Designing a small helical binder for a RelE-family toxin

The target was a RelE-family protein, the toxin component of a toxin-antitoxin system.

Target sequence: MTWNVEFTDRARRDLRDILDYITYKFHEPQTAVKLVRQITKEILSLDNMPMRYRLYDNEPLKSQGLRCFPVKNYIVFYYPDESKNTVYAVRIIYGGRDIRHKLMETEPNNFKTKSPPEEC

Starting binder, 66 residues: MSEEEEMFDIILDILISSSNKREILRELAKYMYKFEKRAKERGGLTEEEQEVYDILSMLYDILKDD

This is the structural model for those sequences.
């Protein structure tokens, strides 16, 4: 059974930000394109058995069916929608301590204080 | 909006179009040809256009060598 895979506008923006950040802040364009290729390839693989990755651990997103998996230091967040036979990739977030904040579309935190462990 | 944002949108459009290496290489070649033709017609590319071409070429080489 094959699902359609779609990237939301926000997921595309996350990927663009990753490309921009690594290319221009780290001056590593080859690394940037390799990483984004790996991420997009893994997301497109969700066309098969998209329920294979775990639900995100925190509510309300868990009950809404949000799933996630890691690629390198990033976490991909996605929703399988059975009614449309479509997987929606919704976020790709660096796996630091501020995951919950970033999922709620809060700006990255420049904190130096300890935070609770992040989960996925 | 900016040429830089448009450049990364081109890269992303290509990468999300398929997981298949051969299909991606074909799309990259199409975009690279458009820039090559533009360069011949105008006697060169703008700085932003050259950056797009260089990144497309880099991705092509990475995938070709896989």

The site was largely helical. It spanned the target's Arg12 to Tyr24 and Pro29 to Leu44, along with Phe7 on a strand and His27 in a loop. All structures and binding outcomes here were computed rather than measured. Each design was made from the best one so far, the incumbent, and compared with it.

Design 1. With E4P, F8R and L12A in helix 1, the binder was predicted to hold the target far less firmly. Binder Phe8 and Leu12 had both rested against target Arg16 and Leu19, and Glu4 against target Tyr24. No reliable pose emerged, but a helix-disrupting proline, a positive charge beside an arginine and a shortened side chain were all plausible liabilities.

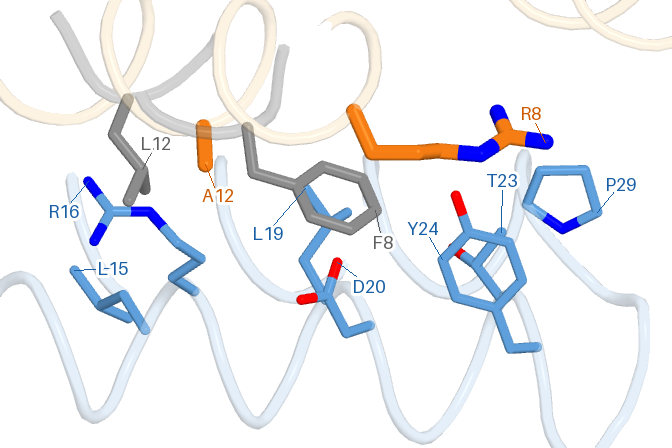
F8R and L12A near target Arg16, Leu19 and Tyr24, with old side chains gray, new ones orange and target residues blue. In every panel, a dashed line is a polar contact in that particular model; the text follows the consensus of the predictions, so the two can differ.

Design 2. Carrying D9M and L15H, the binder formed a much weaker predicted interaction. Binder Asp9 had made a salt bridge to target Arg16, and binder Leu15 had lain against target Val36, Arg37 and Thr40. The new pose was uncertain, though methionine could not supply the charge and histidine was more polar than leucine.

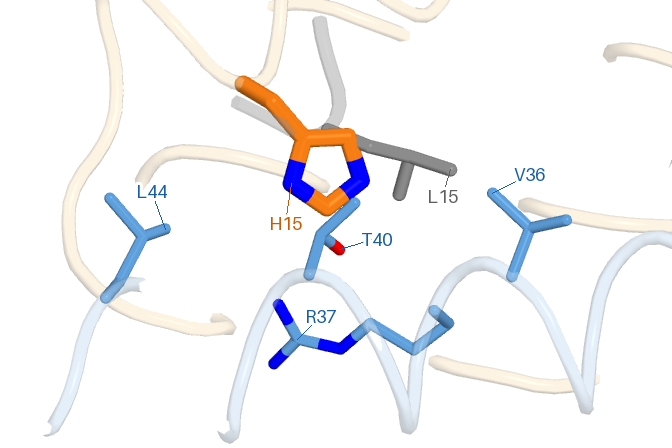
L15H laid onto the earlier pose, beside target Val36, Arg37 and Thr40.

Design 3. E5G with L59A was predicted to make a better binder, and both changes were kept. Binder Glu5 had only grazed target Arg16, and Gly5 made no steady contact. In helix 3, Ala59 brushed target Val33 as leucine had. Binder Ile62 gained contact with Val33 while other contacts were lost, leaving the computed improvement without a clear explanation.

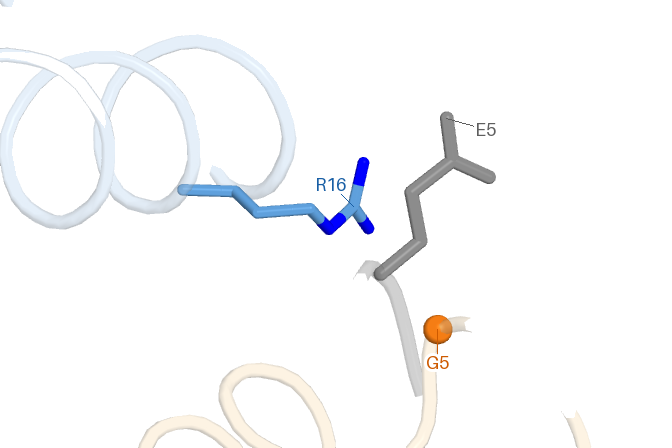
E5G beside target Arg16.

Design 4. For E51M and M58A, predicted affinity increased, and this became the incumbent. Binder Glu51 had lacked a steady partner, whereas Met51 lay against target Thr23, Tyr24 and Pro29. Ala58 gave up Pro29 but still met target Gln30 and Val33. A flexible nonpolar chain may have suited those rings, and a smaller residue at 58 may have let helix 3 settle.

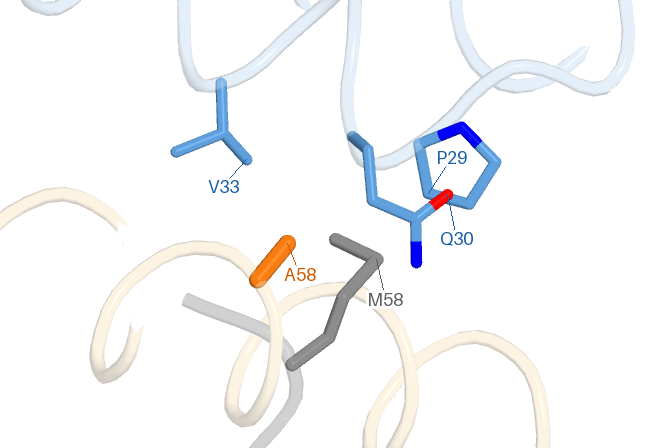
M58A beside target Pro29, Gln30 and Val33.

Design 5. Given F8K, D13G and M51F, affinity was expected to decrease. Binder Lys8 formed a salt bridge to target Asp20, but sat near the like charge of Arg16 and lost phenylalanine's contacts with Leu19, Thr23 and Tyr24. Gly13 gave up the salt bridge to target Arg12, and Phe51 reached only Tyr24. The new ion pair apparently could not repay these losses.

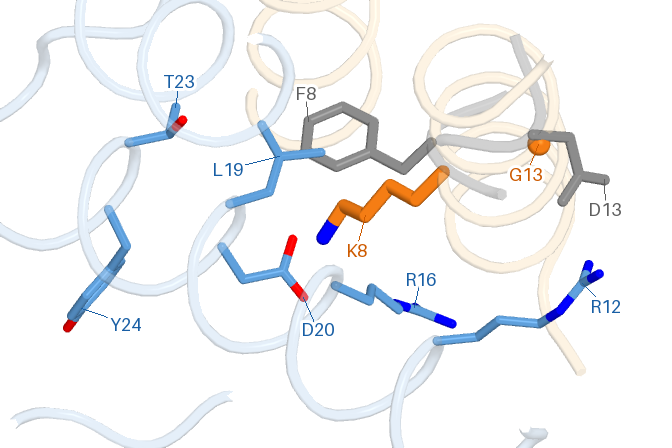
F8K and D13G near target Arg12, Arg16 and Asp20.

Design 6. E4K and D9L left predicted affinity greatly diminished. Binder Lys4 traded a hydrogen bond to target Tyr24 for a salt bridge to Asp20. Leu9 touched target Arg16 but could not pair with its charge as aspartate had. Again, engaging Asp20 seemed poor compensation for abandoning an arginine.

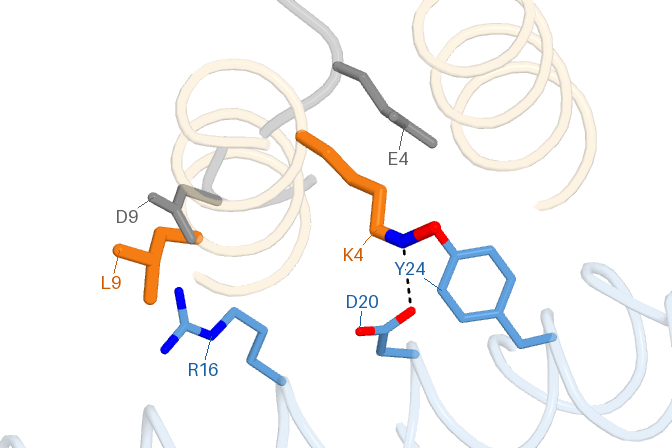
E4K and D9L near target Arg16, Asp20 and Tyr24.

Design 7. With D13P and L15W, the modelled hold was far looser. Binder Pro13 lost the salt bridge to target Arg12 and probably distorted helix 1. Trp15 still met target Val33 and Val36, but lost leucine's packing against Arg37 and its backbone hydrogen bonds to Arg37 and Thr40, suggesting a poor fit for the large ring.

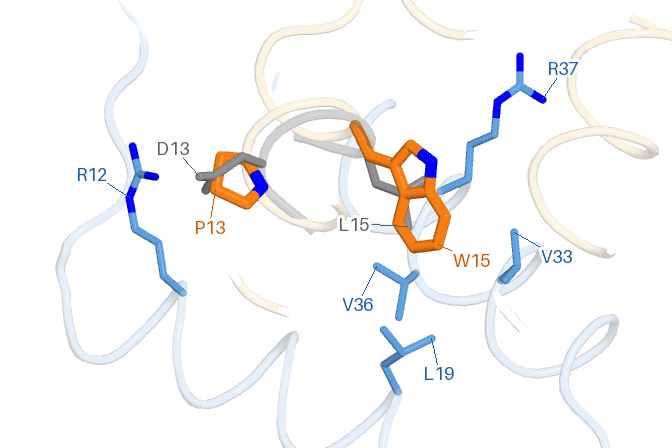
L15W and D13P near target Arg12, Val33, Val36 and Arg37.

Design 8. Carrying D9Y, I16L and D66Y, the binder had a much weaker predicted interaction. Binder Asp9 had paired with target Arg16, and the terminal Asp66 with target Arg37 and Lys41. Binder Ile16 had rested on target Phe7, Arg12 and Thr40. No dependable pose resulted, but removing acids from such basic surroundings was a likely cost.

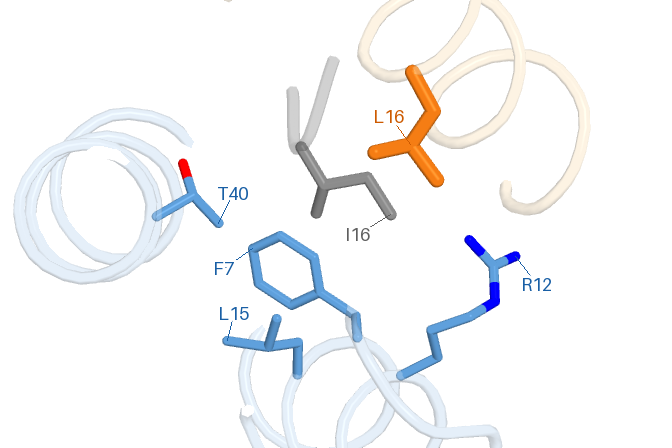
I16L laid onto the earlier pose, beside target Phe7, Arg12 and Thr40.

Design 9. E4A, F8L and I55L were predicted to improve binding, and all were carried forward. Binder Ala4 lost the hydrogen bond to target Tyr24. Leu8 kept target Arg16, Leu19 and Tyr24 and exchanged Thr23 for Asp20, while Leu55 kept target Thr23 and Pro29 but released Val33. Binder Met51 now also reached target His27. Better fit and more helix-friendly residues may have contributed, though no change was tested alone.

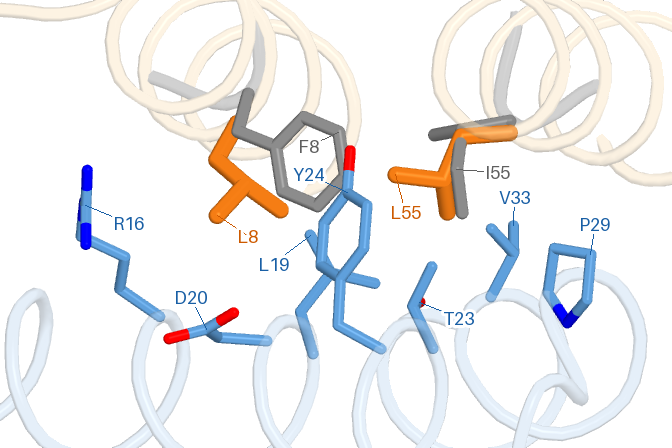
F8L and I55L near target Leu19, Thr23, Tyr24 and Pro29.

Design 10. For A4Y, I14L and I16T, predicted affinity roughly matched the incumbent's, so none was kept. Unlike alanine, binder Tyr4 leaned on target Tyr24 and hydrogen-bonded to Asp20. Thr16 retained target Phe7 and Thr40 and swapped packing against Arg12 for a hydrogen bond. Position 14 made no steady contact either way. Contacts lost by binder Leu8 and Met51 may have offset the gains.

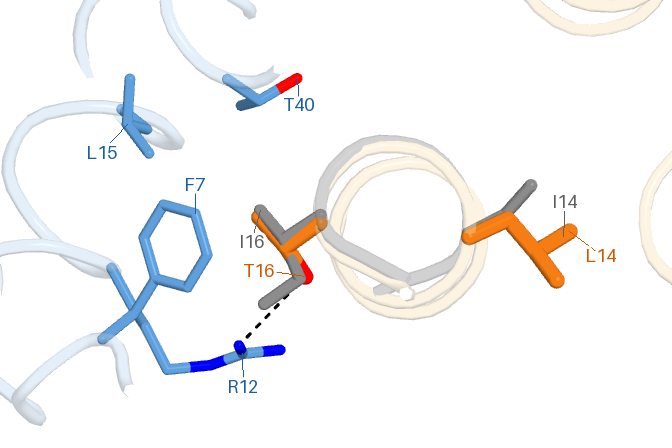
I16T and I14L with target Phe7, Arg12 and Thr40.

Design 11. Given M1W and L15S, affinity was expected to fall sharply. Binder Met1 had hardly touched the target, and Trp1 found no steady partner. Ser15 preserved the backbone hydrogen bonds to target Arg37 and Thr40 but lost all packing against Val33, Val36 and Arg37. That missing nonpolar surface was the likelier cause.

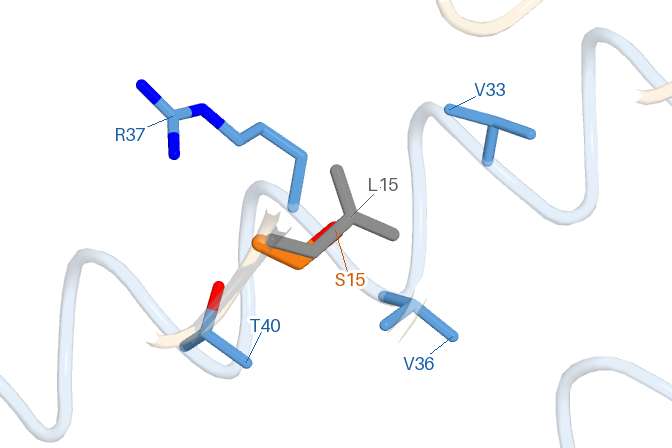
L15S beside target Val33, Val36, Arg37 and Thr40.

Design 12. A4L and K64L left predicted affinity far below the incumbent's. Binder Leu4 sat more fully on target Tyr24 than alanine had, and position 64 had no steady contact before or after. Binder Asp9 lost its packing against target Arg16, but the contacts did not explain so large a drop.

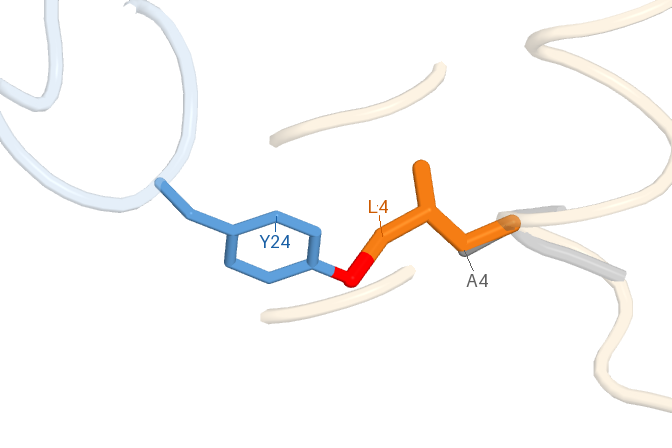
A4L beside target Tyr24.

Design 13. With A58M and I62V, the binder was predicted to grip much less firmly. Binder Met58 regained target Pro29, while the shorter Val62 exchanged target Arg37 for Gln30. In helix 1, Asp9 gained a salt bridge to target Arg12, but Leu8 and Leu15 each lost a contact. Extra bulk at 58 may have shifted the binder, consistent with design 4.

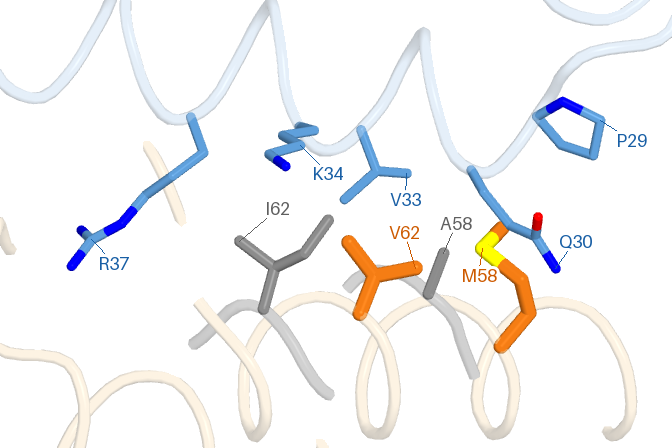
I62V and A58M near target Pro29, Gln30, Val33 and Arg37.

Design 14. Carrying E48K and A59E, the binder formed a far weaker modelled interaction. Binder Glu48 had made no steady contact, and Lys48 only skimmed target Asp20. Glu59 pressed on target Val33, which alanine had merely brushed, and binder Leu15 lost that contact. Placing a charge against this nonpolar residue was probably costly.

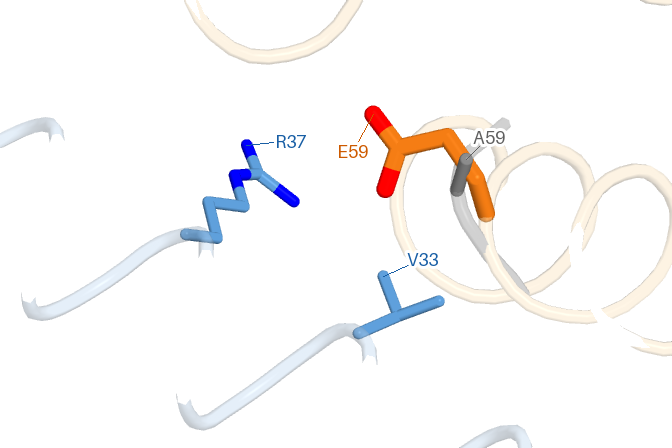
A59E near target Val33 and Arg37.

Design 15. L8K, L55I and A58V were predicted to make a much worse binder. Binder Lys8 lost target Leu19 and Asp20 and again sat near the positive Arg16. Ile55 lost target Pro29, which Val58 picked up. Charge repulsion at 8 and crowding at 58 would both fit the earlier results.

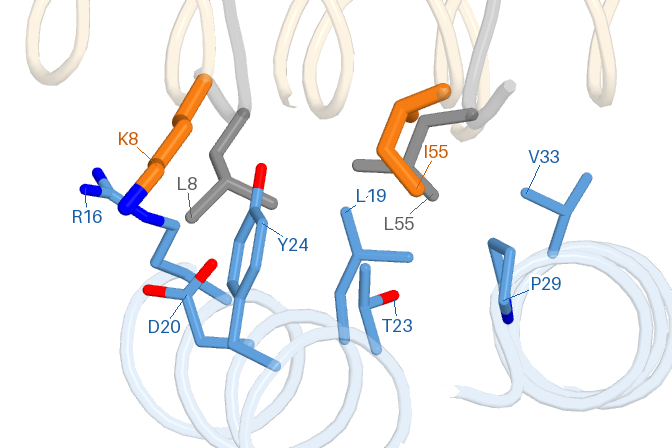
L8K and L55I near target Arg16, Leu19, Thr23 and Pro29.

Design 16. For I11V and L63V, predicted affinity was about level, and the incumbent stayed. Binder Val11 grazed target Leu19 as isoleucine had, and Val63 withdrew from the target Arg37 that leucine had covered. Binder Leu15 lost contacts while Ala4 and Ala58 gained some, perhaps balancing out.

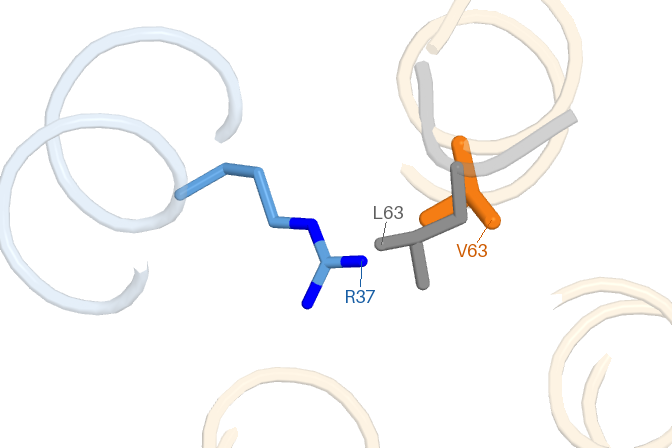
L63V beside target Arg37.

The best overall was design 9, predicted to bind far better than the start, with a confidently modelled interface. It carried E4A, E5G, F8L, E51M, I55L, M58A and L59A.

Final sequence: MSEAGEMLDIILDILISSSNKREILRELAKYMYKFEKRAKERGGLTEEEQMVYDLLSAAYDILKDD

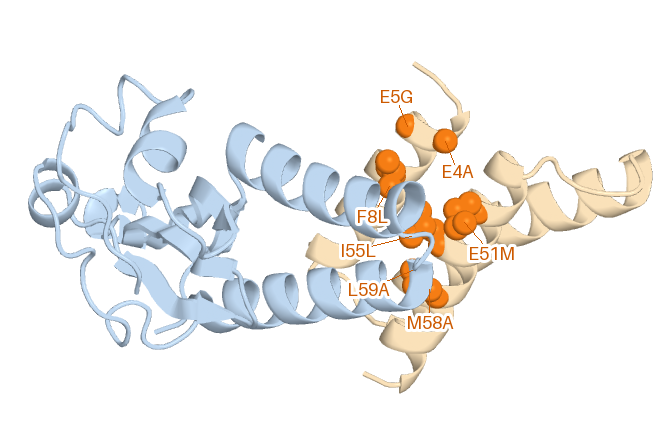
The final complex, with the target pale blue, the binder pale orange and side chains that differ from the start as orange spheres.

Because changes always came in groups, the preferences at single positions remained inferences. In binder helix 1, the predictions favored leucines at 8, 12 and 15, covering target Leu19, Tyr24, Val33, Val36 and the nonpolar stems of the arginines. Binder position 16, against target Phe7, accepted isoleucine or threonine. Aspartates at binder positions 9, 13 and 66 suited target Arg16, Arg12 and the Arg37–Lys41 pair, respectively.

In helix 3, the predictions favored Met51 and Leu55 over target Thr23 and Pro29, small alanines at 58 and 59 near target Val33, and Ile62 reaching target Arg37. They disfavored removing the aspartates, proline in helix 1, positive charge at binder position 8, polar or oversized residues at 15, bulk at 58 and glutamate at 59.